Engineer: A phenylalanine, the second of an adjacent pair near the N terminus, stands out at this site on the target, the bacterial enamine deaminase RidA.

The target sequence is: MTTPSFFITPGYGTRLHDELHYSQAMRIGDRVEISGQGGWNDDLVIPESIEDEIAQAFENVERTLATAGANWGHVVHVNSYHVGGFPPVINETMARLYLHYMPDRAPIWTQLGVEALGLPTMRIEIRVTAIIA

The starting minibinder, 93 residues long, is: DREFRRALRELFRAFEALQDEQERHPGDPDSPAVQRAQQASYEAMERVNNAIVRSPPEEAERFYRILKKAADVNTGNSDQTLQEVIAEWEAEQ

Computed backbone of the complex, before any changes:
């Protein structure tokens, strides 16, 4: 019988677990799901540049996946959530980073515009599903 | 530090056991023995993660790197073997 295991990203993930009582990653069998990752550092500070915020979110996804034994190469499905609409820089940056992190296979992707995200000034949040096998 | 080392040794044993069962049952991931070894390895990873989270911040990054190395070997995403990762870590202790 397969049961889920739960993981906390060192640094900011410990704070979020202790303050809000949630984990960063869950693994069941070959499947990993993560809580949405924003472009924050360990002090939960968001970069001024949207490109830097997106890049940091991708790095935080990588960090979080690694706690459960996965990486971007295992990602099959991306959900991204955006504040402030979709000027061309948004999808240009997302596409460049997809190619950088997943050069061998493009994931399926749904993106949504939203009114607000969980921290002030957040403009992006990314959750992914990874399949290891 | 002591908690992390114990958890990491348990992880290495769990990954070795998984490799052994996979070799005994080639092409049969549904084998009960393989499934039990896989579940044990996921539980061992969780214990290592808990130990990392409870470690001083200056040690947590180093501990995270060895976990990632071991996991990458286990998923076939590394040029190293599991034995090479273990030997490397033991030489550093």
């Amino acid at each position: 019988m397969t049961t889920p295991s739960f993981f906390i990203t060192p640094g900011y993930g410990t704070r979020l677990h202790d303050e809000l009582h949630y984990s960063q990653a869950m693994r069941i069998g070959d499947r990993v799901e993560i809580s949405g990752q924003g472009g924050w550092n360990d002090d939960l500070v968001i970069p001024e540049s949207i490109e830097d915020e997106i890049a940091q979110a991708f790095e935080n996804v990588e960090r979080t996946l690694a706690t459960a034994g996965a990486n971007w190469g295992h990602v099959v499905h991306v959900n991204s959530y955006h504040v402030g609409g979709f000027p061309p820089v948004i999808n240009e940056t997302m596409a460049r980073l997809y190619l950088h992190y997943m050069p061998d296979r493009a994931p399926i992707w749904t993106q949504l515009g939203v009114e607000a995200l969980g921290l002030p000034t957040m403009r992006i949040e990314i959750r992914v599903t990874a399949i290891i096998a | 530090d002591r908690e992390f080392r114990r958890a990491l040794r348990e992880l290495f044993r769990a990954f070795e056991a998984l490799q052994d069962e996979q070799e005994r049952h080639p092409g049969d991931p549904d084998s009960p023995a393989v499934q039990r070894a896989q579940q044990a390895s996921y539980e061992a990873m969780e214990r290592v993660n808990n130990a990392i989270v409870r470690s001083p911040p200056e040690e947590a990054e180093r501990f995270y790197r060895i976990l990632k190395k071991a996991a990458d070997v286990n998923t076939g995403n590394s040029d190293q073997t599991l034995q090479e990762v273990i030997a490397e870590w033991e030489a550093e202790q």

What are the comparisons based on?

Analyst: Every structure is model-generated, and every effect on binding is predicted rather than measured. Each round compares one binder substitution with the baseline, the best design so far.

Engineer: Is Glu46 to Asp, in the binder's second helix, harmful or helpful?

Analyst: The starting design has no reliable placement on the target, so the contacts of Glu46 are unknown. The substitution is predicted to be harmful. Asp keeps the charge on a shorter side chain, but this variant's placement is also too uncertain to explain the loss.

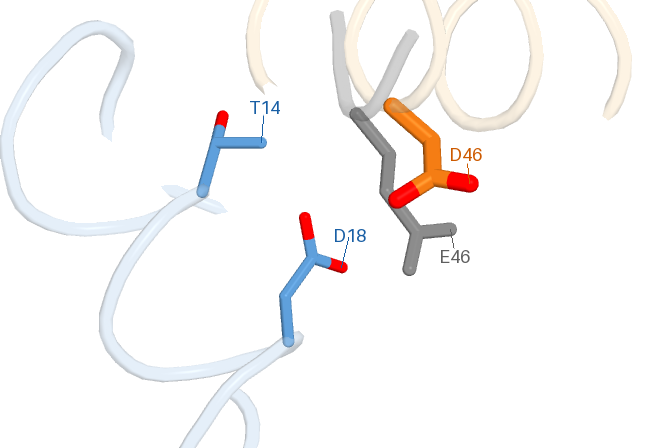
Binder Glu46 to Asp near target Thr14 and Asp18, with the old binder laid onto the new pose, the old side chain gray, the new one orange and target residues blue. These views use one predicted model apiece and draw its polar contacts as dashes; the description keeps to bonds found in a majority of the models.

Engineer: Does Glu46 to Pro weaken or strengthen binding?

Analyst: It weakens predicted binding. There are no dependable contacts to examine, though proline lacks a backbone amide hydrogen and may disturb the helix.

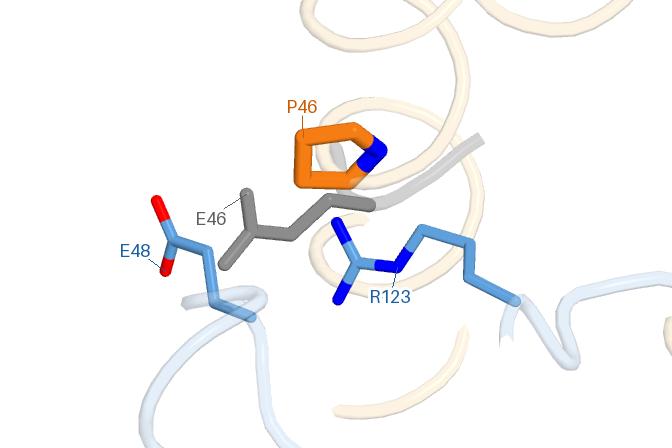
Binder Glu46 to Pro near target Glu48 and Arg123, with the old binder laid onto the new pose.

Engineer: Is the effect of Asn49 to His, in the same helix, positive, negative or null?

Analyst: Negative for computed affinity. A ring replaces a small amide, but neither design docks convincingly, so the cause stays open.

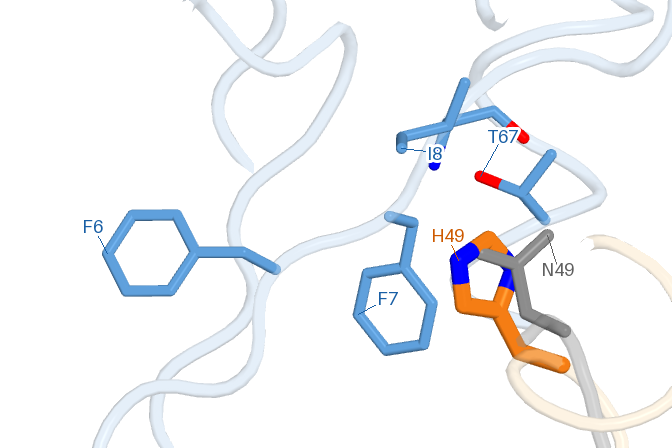
Binder Asn49 to His, with target Phe6, Phe7, Ile8 and Thr67.

Engineer: Does Thr75 to Ser, in the third helix, leave less affinity than the baseline has?

Analyst: No, it is predicted to retain about the same. Removing the methyl group leaves the binding mode unresolved, and Thr75 stays.

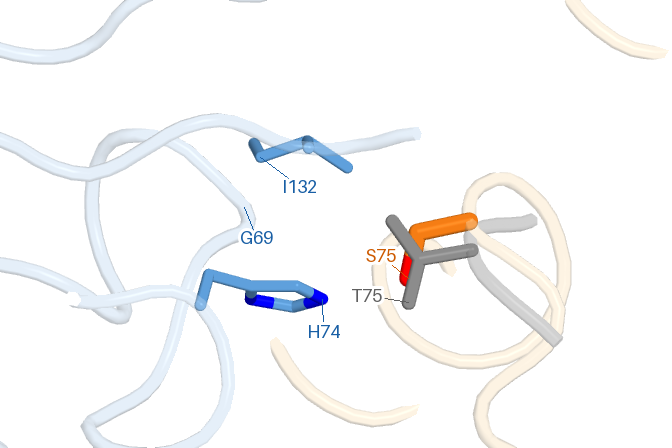
Binder Thr75 to Ser, with target Gly69, His74 and Ile132.

Engineer: I'm thinking about Gln39 to Asn in the second helix. Worth it?

Analyst: Not for binding; little change is expected. The amide sits one carbon closer to the backbone, and the placement remains uncertain.

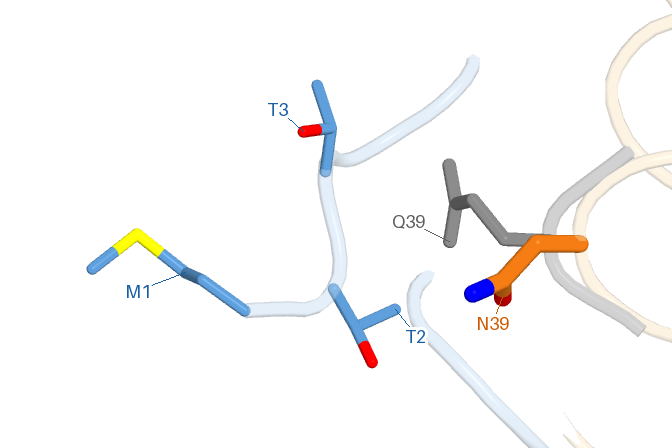
Binder Gln39 to Asn, with target Met1, Thr2 and Thr3.

Engineer: I'm deciding whether to order Tyr42 to Glu, also in that helix. Does it bind better or worse?

Analyst: Neither, the prediction is about the same. Trading an aromatic ring for an acid yields no trustworthy interface.

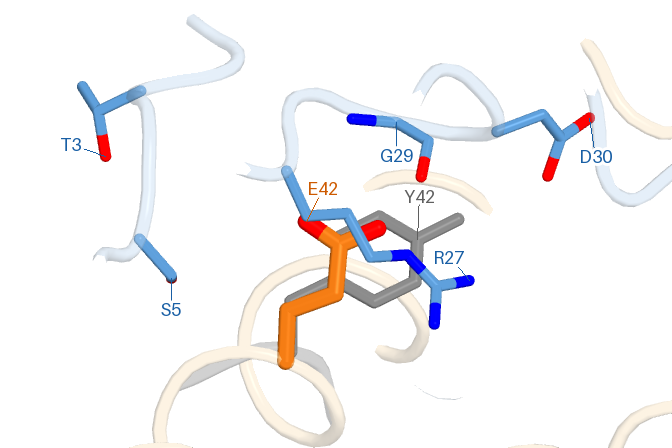
Binder Tyr42 to Glu, with target Arg27, Gly29 and Asp30.

Engineer: Next door, is Glu43 to Arg harmful or helpful?

Analyst: Neither, apparently. Modelled binding holds steady despite the reversed charge, with no reliable contacts to say why.

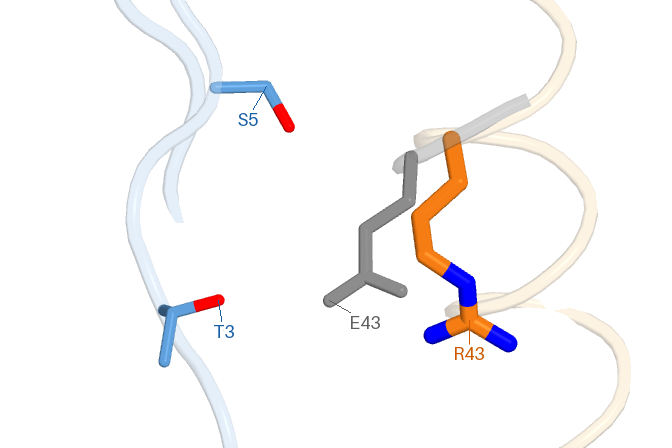
Binder Glu43 to Arg, with target Thr3 and Ser5.

Engineer: Does Glu46 to Tyr weaken or strengthen binding?

Analyst: It is predicted to weaken it, again without a settled placement. Asp, Pro and Tyr all fall short, which suggests that glutamate's combination of reach and chemistry matters. The starting design remains the baseline.

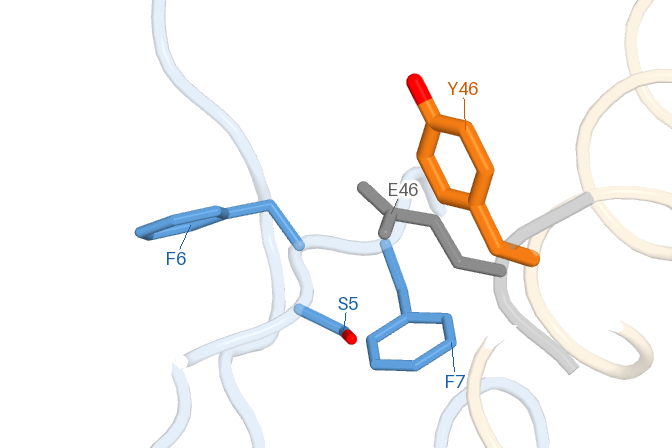
Binder Glu46 to Tyr, with target Ser5, Phe6 and Phe7.

Engineer: Is the effect of Tyr64 to Phe, in the third helix, positive, negative or null?

Analyst: Positive, with a large predicted gain, and this becomes the baseline. The binder now has a credible placement, with Phe64 against target Pro10 and the helical residues Arg63, Ala66 and Thr67. Only a hydroxyl is removed, so the likely explanation is that this patch suits a nonpolar ring and poorly accommodates a polar tip.

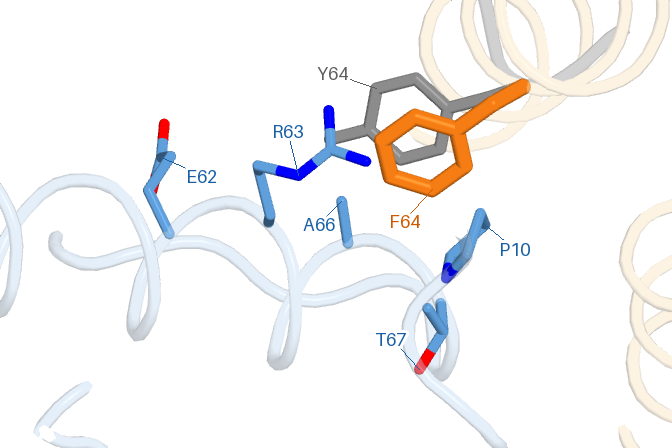
Binder Tyr64 to Phe, with target Pro10, Arg63, Ala66 and Thr67.

Engineer: Does Val53 to Leu retain less affinity than this baseline?

Analyst: Val53, in the second helix, rests against target Ile8. Yes, the variant is predicted to retain far less. Leu still meets Ile8 and also reaches target Pro10, so lost contact doesn't explain it. The longer side chain may crowd a spot that valine already fills.

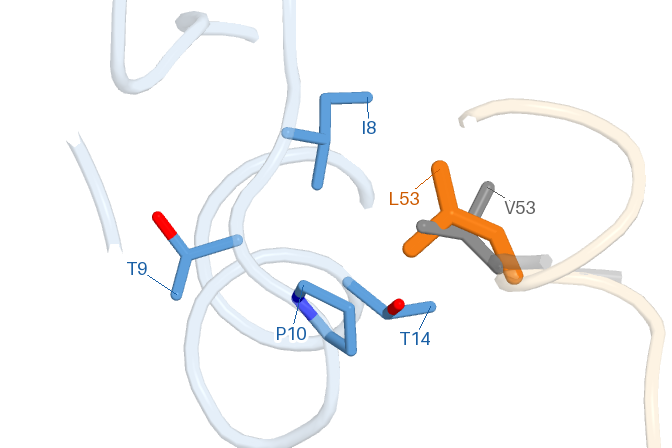
Binder Val53 to Leu, with target Ile8, Thr9, Pro10 and Thr14.

Engineer: Would Asn49 to Val be worth making?

Analyst: Asn49 lies against target Phe7 and hydrogen bonds to the backbone of target Ile8. Probably not; binding is predicted to fall sharply, and the variant can't be placed with confidence. Valine's side chain cannot make that bond. Since histidine also fares worse, the position seems to need both the size and the bonding geometry of a small amide.

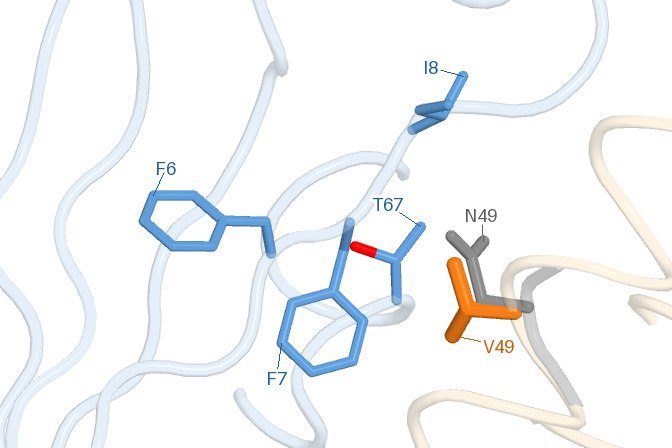
Binder Asn49 to Val near target Phe6, Phe7, Ile8 and Thr67, with the variant laid onto the earlier design's pose.

Engineer: If I order Glu61 to Pro, should I expect better or worse binding?

Analyst: Glu61, in the third helix, forms a salt bridge with target Arg63. Expect much worse: predicted binding drops steeply and the docking becomes uncertain. Proline removes the charge and may also distort the helix carrying Phe64. This round cannot separate those effects.

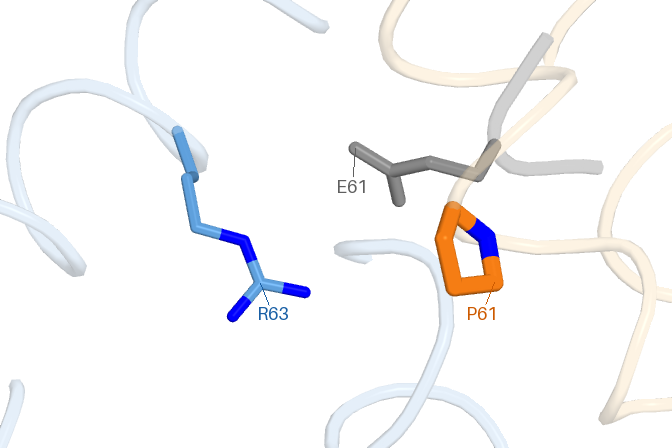
Binder Glu61 to Pro, with target Arg63.

Engineer: Is Phe64 to His harmful or helpful?

Analyst: Phe64 touches target Pro10, Arg63, Ala66 and Thr67. The swap is harmful, according to the prediction. His keeps the packing with Pro10, Ala66 and Thr67 and hydrogen bonds to the Arg63 backbone, while binder Glu46 gains a bond to the backbone of target Phe6. Those bonds apparently don't repay the cost of putting a smaller, more polar ring in this patch.

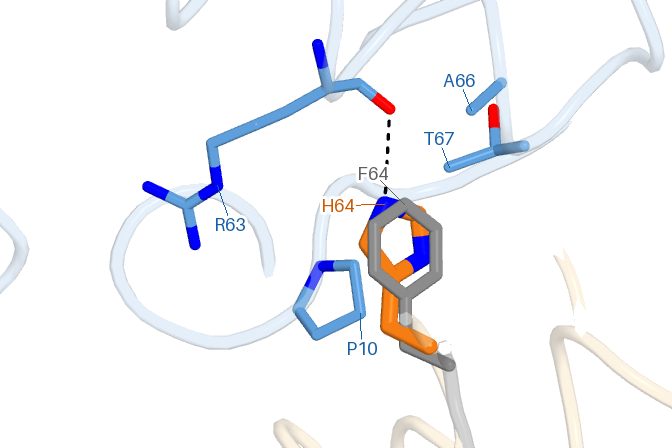
Binder Phe64 to His, with target Pro10, Arg63, Ala66 and Thr67.

Engineer: Starting from those same phenylalanine contacts, does Phe64 to Trp weaken or strengthen binding?

Analyst: It greatly weakens modelled binding. Trp meets target Pro10 and Ala66 but no longer Arg63 or Thr67, and binder Glu61 loses its salt bridge. The double ring is probably too bulky to seat well. Taken with Tyr and His, that points to a nonpolar ring of moderate size, and Phe64 stays.

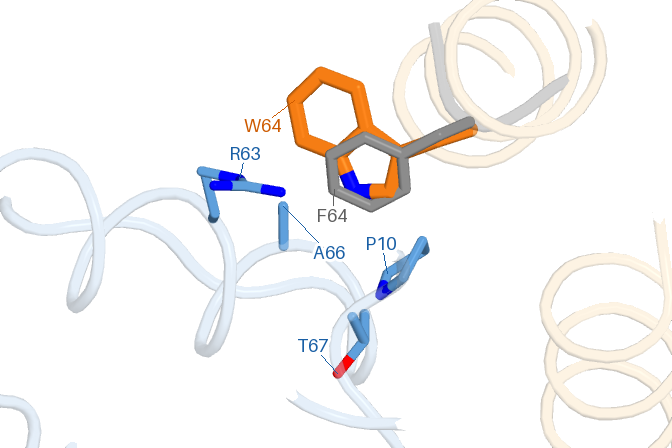
Binder Phe64 to Trp, with target Pro10, Arg63, Ala66 and Thr67.

Engineer: Is the effect of Tyr42 to Ile on affinity positive, negative or null?

Analyst: Tyr42 sits against target Arg27 and Gly29, hydrogen bonding to Arg27 and to the Gly29 backbone. The computed effect is strongly positive, and Ile42 joins Phe64 in the baseline.

Ile keeps both packing partners without either bond. Elsewhere, binder Gln38 gains a hydrogen bond to target Asp30 and binder Glu46 gains one to the target Phe6 backbone, while binder Gln39 loses its bonds to target Thr3. A compact hydrophobic side chain may let the helix settle more favorably. Glu makes no difference here in the starting design, so simply removing the ring may not suffice, although the backgrounds differ.

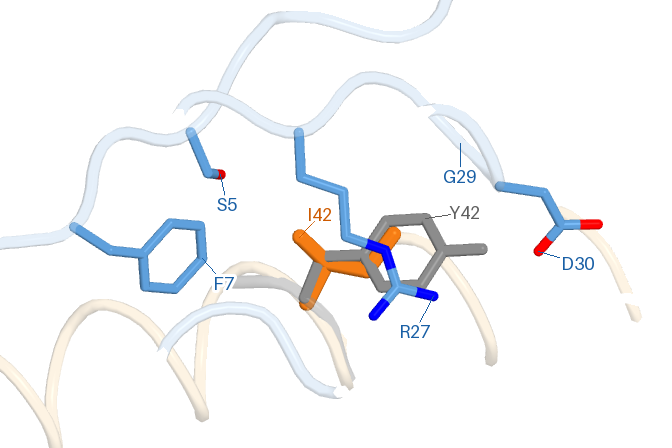
Binder Tyr42 to Ile, with target Ser5, Phe7, Arg27, Gly29 and Asp30.

Engineer: Does the Leu67 to Tyr variant retain less affinity than the baseline?

Analyst: Binder Leu67, in the third helix, only grazes target Thr67. No, the variant is predicted to hold more, and it is carried forward. Tyr lies against Thr67 and hydrogen bonds to its backbone, so its reach and hydroxyl plausibly help.

Other contacts shift too. Binder Gln39 touches target Thr2 and regains its bonds to the Thr3 side chain and backbone. Binder Met45 leaves target Gly69, and target Arg63 loses both its salt bridge with Glu61 and its packing with Phe64. That salt bridge therefore looks dispensable here.

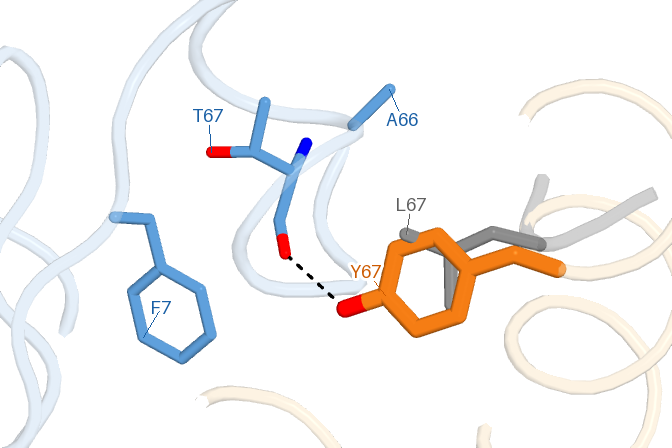
Binder Leu67 to Tyr, with target Phe7, Ala66 and Thr67.

Engineer: Which design comes out best overall?

Analyst: The one combining Tyr64 to Phe, Tyr42 to Ile and Leu67 to Tyr. It is predicted to bind far better than the start, with a confidently modelled interface.

Its sequence is: DREFRRALRELFRAFEALQDEQERHPGDPDSPAVQRAQQASIEAMERVNNAIVRSPPEEAERFFRIYKKAADVNTGNSDQTLQEVIAEWEAEQ

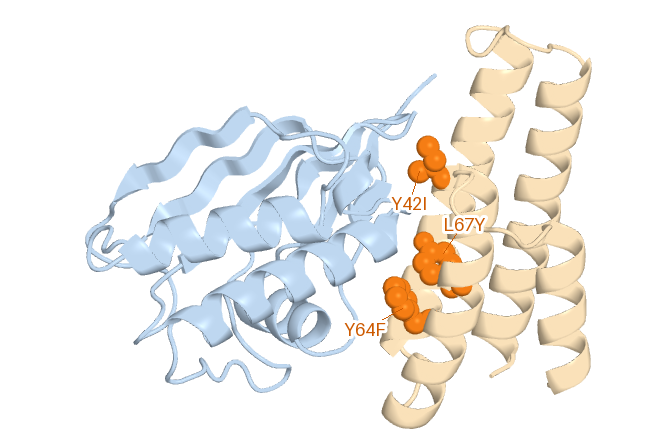
The whole final complex, with the target pale blue, the binder pale orange and the side chains that differ from the start as orange spheres.

Engineer: What does this target want from a binder?

Analyst: The predictions favor closely fitted nonpolar side chains alongside polar groups that reach the target's backbone. On the binder's third helix, that means Phe64 against target Ala66 and Thr67, and Tyr67 bonding to the Thr67 backbone. On the second helix, it means compact Ile42 against target Arg27 and Gly29, and small Val53 against target Ile8. Between them, the long acid Glu46 and the short amide Asn49 both touch target Phe7 and bond to the backbone on either side of it, with Glu46 also bonding to target Ser5.

Binder Gln38, Met45, Ile52, Lys68 and Asn77 make further contacts, but their preferences are untested. Gln39 and Thr75 also touch the target, and their tolerance of smaller residues is seen only in the uncertain starting design.

The predictions disfavor proline at helical positions 46 and 61, Asp or Tyr at 46, His or Val at 49, Leu at 53, and a larger or more polar ring at 64. An added contact or hydrogen bond seems to help only when the side chain also fits its patch.